# Mutating a nanobody against Rhodosorus marinus profilin

The target was profilin from Rhodosorus marinus, a member of a family of small actin-binding proteins.

Target sequence: MGGKDPKLEKKLIAAASDWKRAVVFTEEKVLASNWEVQISDLKPFCTAFRDRDATIAAGFDLQADHFDVNRWHDDYSPMLANGRRGDALSGEGIALAKMGTTFVLVTFTYPVVSALAMSQLRDFCRAEFSS

Starting nanobody (VHH): DVQLVESGGGSVQAGGSLRLSCAASGRTSSIDAVAWFRQAPGKEREFVVAIEWYDGFISYADSVKGRFTISVDNAKDTVYLQMNSLKPEDTAVYYCAAYTVDMRADDSSRYWGLGTQVTVSS

Predicted structure:
């Protein structure tokens, strides 16, 4: 058992048609992803929302890619954080959502802006992980 | 709410230039990003360019890279699209869209202008 959920993965891939990288995970395992990623790559994100200032100071490291974190929304569900790497003309965005014990991480580029990606991520989380 | 008014459209020969404006009014402090889209007759609306307000990140469609430049005048709450080296395939109605961020609500966070016509003749 690899821990992945094929039904959830189909939904993630459908929702992620505009995203570059997308993964649903918990502290213990990857549930769905559209690229090769291990839970060891993702464990630092599981504590991201425990300390806002520490997370913003450290940024996000996804495999070999470092993102500066510059947006933070923790007073509603899902909690959301957003960051970016690269220059203003060719960079890549990242967004992390936490809903209960489930996390969703996406990266995005053209044509997706951060506001759109965060709204899509919020809606995906509410559709899939709300009671 | 945010209201958007595009201007600067018109007719030009291939190789020419035009500058579009998108003037925002209303709750403009809530704007997080502005984008230009275009729609040619019989086609779906397609992405042209976006700028993220908070850090200046810009994304261009491949078909316009190197020819189009987006910029912002914060004092006027206005976004510009400088279009150079225009081609007949750039002919379309150009729309601006503003994105706001309210992660608490289910409400739409995207507002559209009414559009401005750009016609490029060969």
């Amino acid at each position: 058992m690899g821990g992945k959920d094929p039904k959830l993965e189909k939904k993630l891939i459908a929702a992620a048609s505009d995203w570059k990288r997308a993964v649903v995970f918990t502290e213990e395992k990857v549930l769905a992803s559209n690229w090769e990623v291990q839970i060891s790559d993702l464990k630092p994100f599981c504590t991201a929302f425990r300390d806002r200032d520490a997370t913003i100071a450290a940024g996000f490291d996804l495999q070999a890619d470092h993102f500066d974190v510059n947006r933070w929304h923790d007073d509603y569900s899902p909690m959301l954080a957003n960051g970016r790497r690269g220059d203003a003309l060719s960079g890549e965005g990242i967004a992390l959502a936490k809903m209960g014990t489930t996390f969703v991480l996406v990266t995005f580029t053209y044509p997706v802006v951060s506001a759109l990606a965060m709204s899509q991520l919020r809606d995906f989380c509410r559709a899939e992980f709300s009671s | 709410d945010v209201q958007l008014v595009e201007s600067g459209g018109g007719s030009v020969q291939a190789g020419g230039s035009l500058r579009l404006s998108c003037a925002a009014s209303g709750r403009t402090s809530s704007i997080d990003a502005v984008a230009w889209f275009r729609q040619a007759p019989g086609k779906e609306r397609e992405f042209v360019v976006a700028i993220e307000w908070y850090d200046g990140f810009i994304s261009y469609a491949d078909s316009v890279k190197g020819r189009f430049t987006i910029s912002v005048d914060n004092a006027k709450d206005t976004v510009y699209l400088q279009m150079n080296s225009l081609k007949p395939e750039d002919t379309a109605v150009y729309y601006c869209a503003a994105y706001t961020v309210d992660m608490r609500a289910d409400d739409s966070s995207r507002y559209w202008g009414l559009g401005t016509q750009v016609t490029v003749s060969s």

The site spanned a helix running through target S114 to R126, strand residues including N70, R71 and R84, and loops bearing Y76, Y110 and V113. Numbering was sequential along each chain and followed no antibody scheme. All structures and changes in binding came from computation, not experiment. Each variant was compared with its parent, the best design at that point.

## 1. I58T and A105K

This pair underperformed in silico and was dropped. In CDR2, I58 had grazed target A88 and L89, whereas threonine hydrogen-bonded to the A88 backbone. In CDR3, K105 kept alanine's backbone hydrogen bond to target R122. Placing lysine near that arginine may have been unfavorable, but the contacts showed no clear cause.

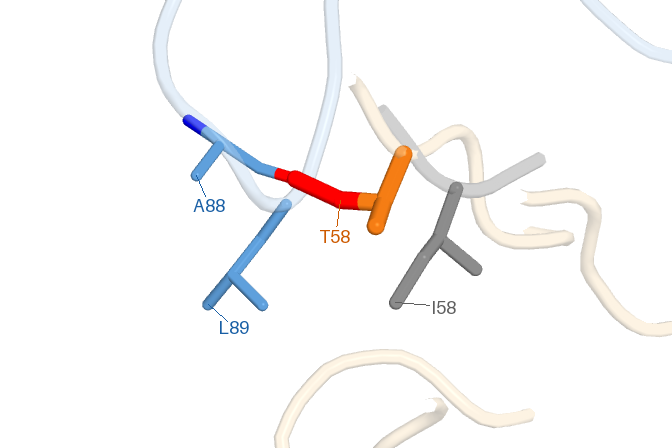
I58T beside target A88 and L89, with the old side chain gray, the new one orange and target residues blue. Each close-up shows one of several predicted models, with close polar atoms joined by dashes; a bond that most other predictions lack is treated as absent in the text.

## 2. D106E and D107G

These CDR3 mutations were predicted to boost binding, and the variant became the parent. D106 had formed a salt bridge with target R126 but sat near the like-charged D123; glutamate only brushed them. D107 had lacked a stable contact, while the G107 backbone hydrogen-bonded to target R122 and D123. The binder's A105 backbone also reached target R126. Reduced repulsion and glycine's flexibility may have let the loop settle against the helix.

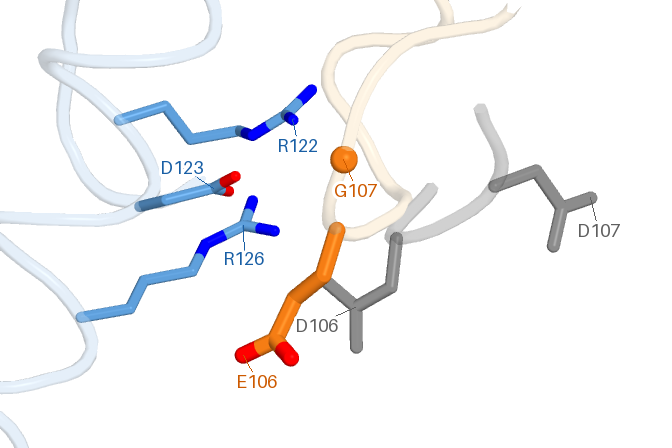
D106E and D107G with target R122, D123 and R126.

## 3. V101S

Predicted affinity was lower with V101S, so the parent stayed. This CDR3 valine had lightly touched target A115, S119 and R122. Serine instead skimmed target R71 and H73, and the binder's M103 lost its packing against H73. A small polar residue probably supported the loop less well than a hydrophobic one.

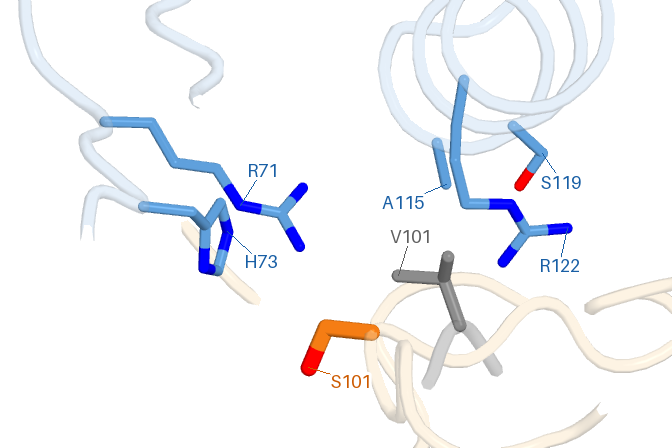
V101S among target R71, H73, A115, S119 and R122.

## 4. S59Y and R110Q

Together, S59Y and R110Q left predicted affinity about unchanged and were not kept. Serine and tyrosine at CDR2 position 59 both rested against target Y110, so the larger ring found no new partner. The binder's own position 110, in CDR3, made no lasting contact as arginine or glutamine.

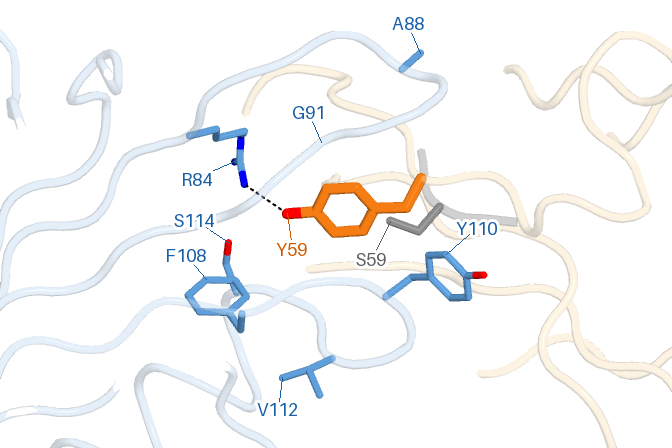
S59Y with target Y110 and nearby R84, V112 and S114.

## 5. Y54S and R104D

This combination was expected to reduce affinity and was discarded. In CDR2, Y54 had lain against target N70 and R71 and hydrogen-bonded to N82 and R84. Serine retained only R71, through packing and a hydrogen bond. In CDR3, D104 touched target Y76 as arginine had, adding a hydrogen bond, but the binder's D102 lost its backbone bond to target R122. Either mutation could have been responsible.

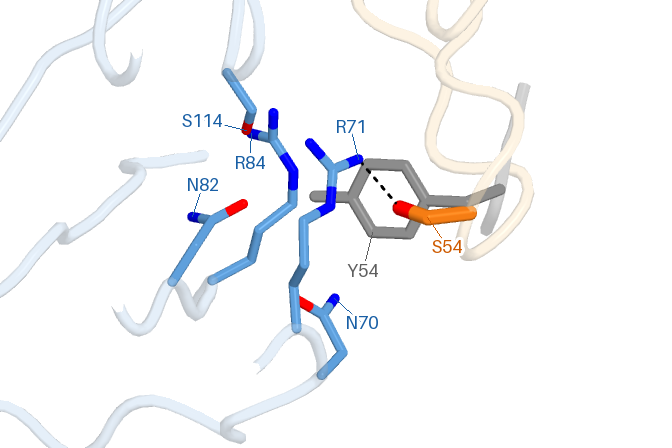
Y54S near target N70, R71, N82 and R84.

## 6. Y54M

Y54M outperformed the parent in silico and replaced it. Methionine kept the packing against target R71 while giving up tyrosine's other contacts. Its neighbors gained: binder D55 pressed against target R84 and hydrogen-bonded to S114, and binder E52 met target Y110. Although a few contacts elsewhere lapsed, removing the rigid ring may have let these acidic residues seat better.

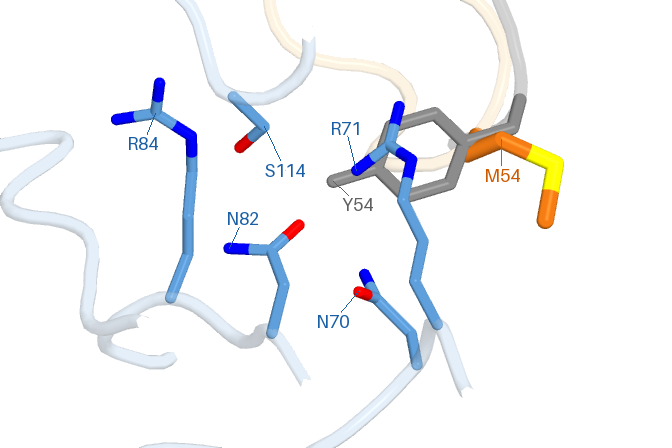
Y54M near target N70, R71, R84 and S114.

## 7. D55Q and S59L

Predicted binding diminished with these CDR2 mutations, and neither was retained. D55 had made salt bridges with target R71 and R84 and hydrogen bonds to N70 and S114. Neutral glutamine touched N70 and hydrogen-bonded to R71 but could form no salt bridge. L59 still met target Y110, yet binder A50 and E52 lost hold of that ring. Both losses plausibly contributed.

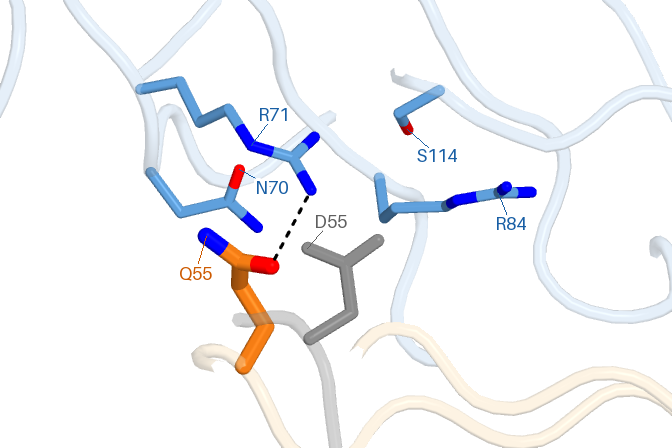
D55Q with target N70, R71, R84 and S114.

## 8. A33G, M54V, D55V and G107W

Predicted affinity was far lower for this variant, which was rejected. It could not be placed reliably on the target, so its contacts were unknown. In the parent, CDR1 residue A33 had rested on target V113, M54 and D55 had engaged target R71, and the G107 backbone had bonded to target R122. The mutations disturbed all three regions, and none could be singled out.

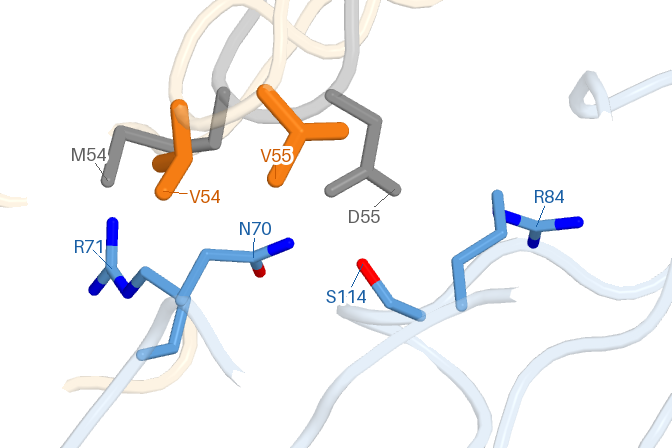
M54V and D55V with target N70, R71, R84 and S114.

## 9. M54S and S59Y

The variant carrying M54S and S59Y underperformed in silico, leaving variant 6 as the parent. Serine traded methionine's packing against target R71 for a hydrogen bond. Y59 stayed against target Y110 and bonded to the V112 backbone. However, binder D32 lost its salt bridge with target R71, and binder A50 and E52 lost contacts with Y110, which may have outweighed the gains.

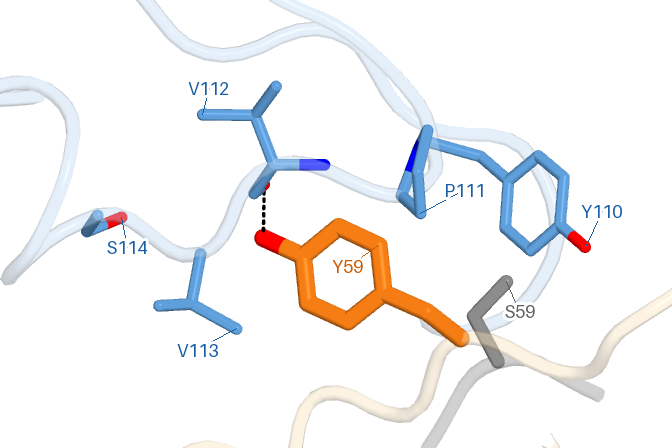
S59Y beside target Y110, P111, V112 and V113.

## 10. D55G, S59Y, V101L and D102N

This set was expected to enhance affinity and was carried forward. G55 gave up aspartate's salt bridges and hydrogen bonds, while Y59 remained against target Y110. V101 had touched target A115; the longer leucine reached R71 and M118. N102 preserved aspartate's backbone bond to target R122. Better hydrophobic filling at 101 would fit the earlier serine result, although leucine was never tested alone.

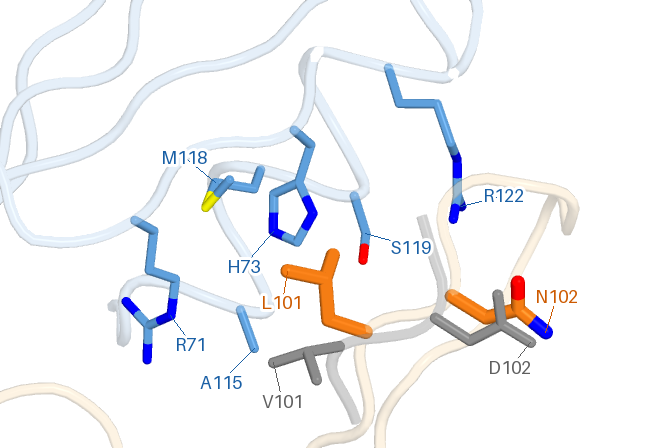
V101L and D102N with target R71, A115, M118 and R122.

## 11. G55D and R104D

These mutations were predicted to diminish binding and were set aside. Unlike glycine, D55 formed a salt bridge with target R84 and a hydrogen bond to S114. D104 still lay against target Y76 but lacked the hydrogen bond that arginine had made in this parent. Since position 55 gained contacts, R104D, also present in variant 5, was the likelier liability.

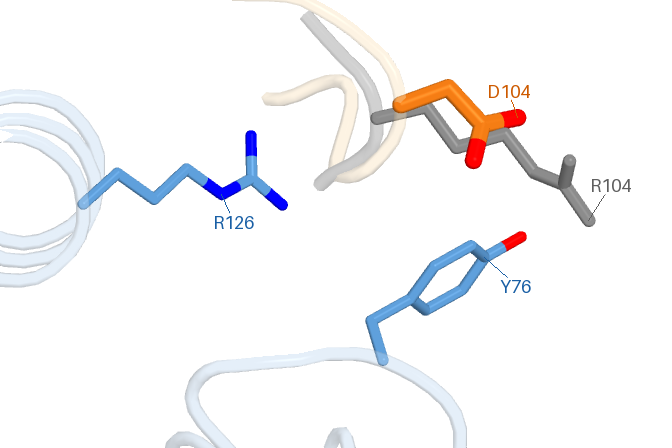
R104D with target Y76 and R126.

## 12. A33Y and Y59I

With A33Y and Y59I, predicted affinity fell sharply, and the parent stood. No trustworthy binding geometry emerged. A33 had sat against target V113, where tyrosine may have been too bulky, and isoleucine removed the aromatic ring that had met target Y110. Their effects could not be separated.

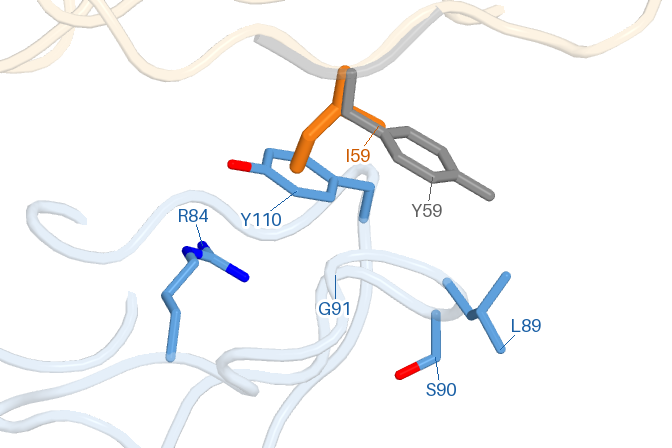
Y59I, with the variant superimposed on the parent's pose, near target R84, S90 and Y110.

## 13. M54S and G55D

Predicted affinity was higher for this pair, which became the new parent. S54 only grazed target N70 and R71, giving up methionine's packing. Where glycine had offered no stable contact, D55 hydrogen-bonded to target N70 and formed a salt bridge with R84. Binder E52 also regained its hydrogen bond to target Y110.

Serine at 54 had accompanied predicted losses in variants 5 and 9, so context evidently mattered. This design differed from variant 9 only by V101L and D102N, supporting the value of that pair.

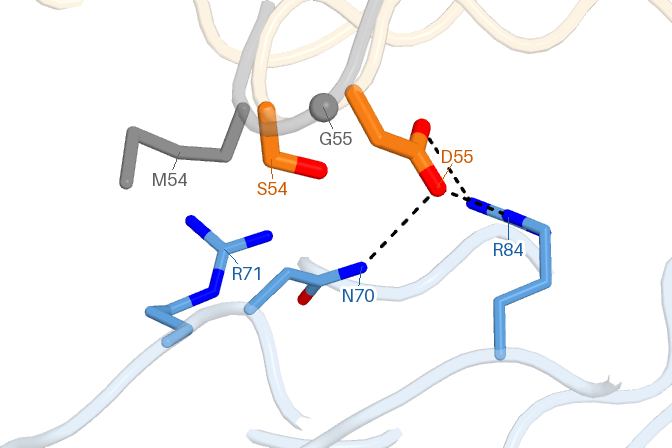
M54S and G55D with target N70, R71 and R84.

## 14. Y59S, Y99F, M103Y and E106N

This variant underperformed by a wide margin in silico and was abandoned. The nanobody shifted on the target. Y59 had covered target S90 and Y110, whereas serine merely brushed V113. In CDR3, F99 kept tyrosine's contact with target L116 but exchanged V113 for A115. Y103 retained target Y76 and R122 but lost methionine's contacts with H73 and L80, perhaps because the rigid ring fitted poorly. N106 lost glutamate's faint helix contacts. The shift obscured each mutation's share.

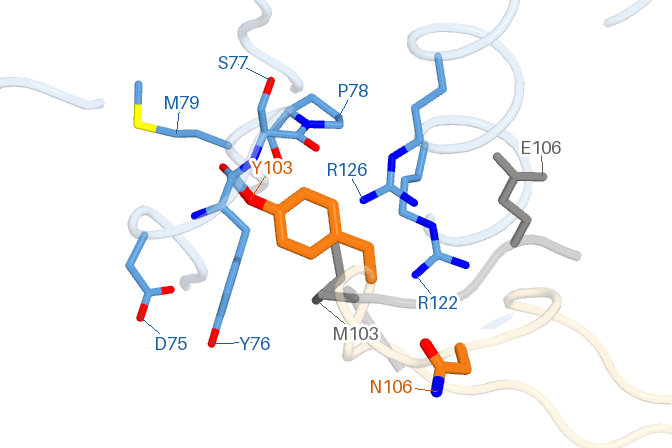
M103Y and E106N near target Y76, P78, R122 and R126.

## 15. A33T and D55L

A33T with D55L was expected to reduce affinity greatly and was not adopted. Threonine still touched target V113, as alanine had, but binder E52 lost its contacts with V113, Y110 and the S114 backbone. Leucine lay against target N70 and R71, forfeiting aspartate's hydrogen bond to N70 and salt bridge with R84. Crowding at 33 and a hydrophobic group among polar residues were both plausible causes.

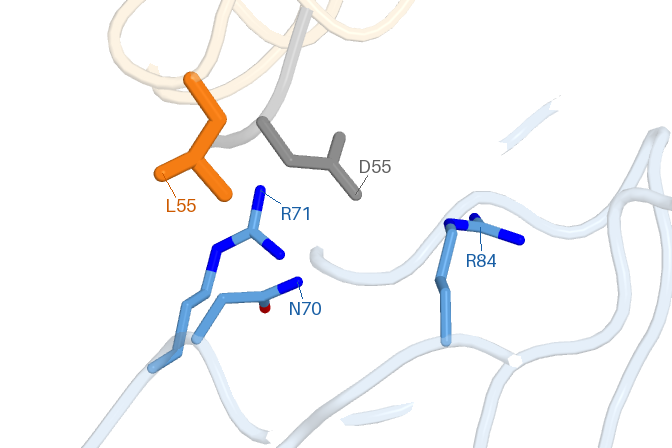
D55L with target N70, R71 and R84.

## What the predictions favor at this site

Variant 13 was the best overall, with a confidently modelled interface and far higher predicted affinity than the start. It carried Y54S, S59Y, V101L, D102N, D106E and D107G.

Final sequence: DVQLVESGGGSVQAGGSLRLSCAASGRTSSIDAVAWFRQAPGKEREFVVAIEWSDGFIYYADSVKGRFTISVDNAKDTVYLQMNSLKPEDTAVYYCAAYTLNMRAEGSSRYWGLGTQVTVSS

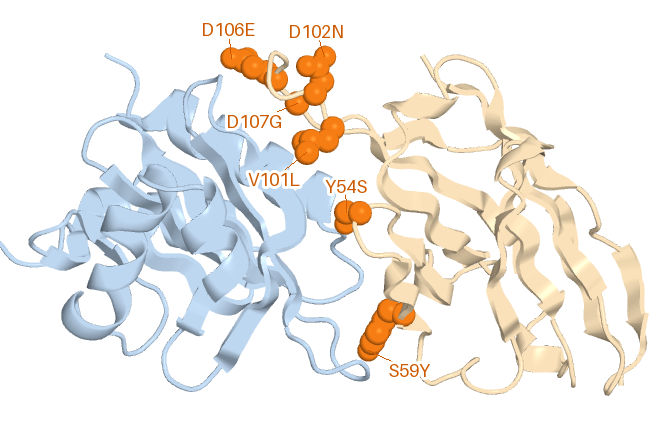
The final complex, with the target pale blue, the binder pale orange and side chains that differ from the start as orange spheres.

The predictions favored acidic residues facing the target's strand arginines: binder D32 at R71, and E52 and D55 at R84. Glycine was tolerated at 55, while position 54 did better with methionine or, in the final context, serine than with tyrosine. Target Y110 was surrounded by binder F47, A50, E52, F57 and Y59, and target V113 met binder A33 and Y99.

In CDR3, the models favored flexible hydrophobic side chains, with L101 against target M118 and M103 among target H73, Y76 and L80. Target R122, D123 and R126 were held through the binder's backbone, including that of glycine at 107.

The predictions argued against serine at 101. More tentatively, since these mutations never came alone, they argued against aspartate at 104, tyrosine at 103, valine or leucine at 55, and replacing A33, which was changed only in variants with large predicted losses.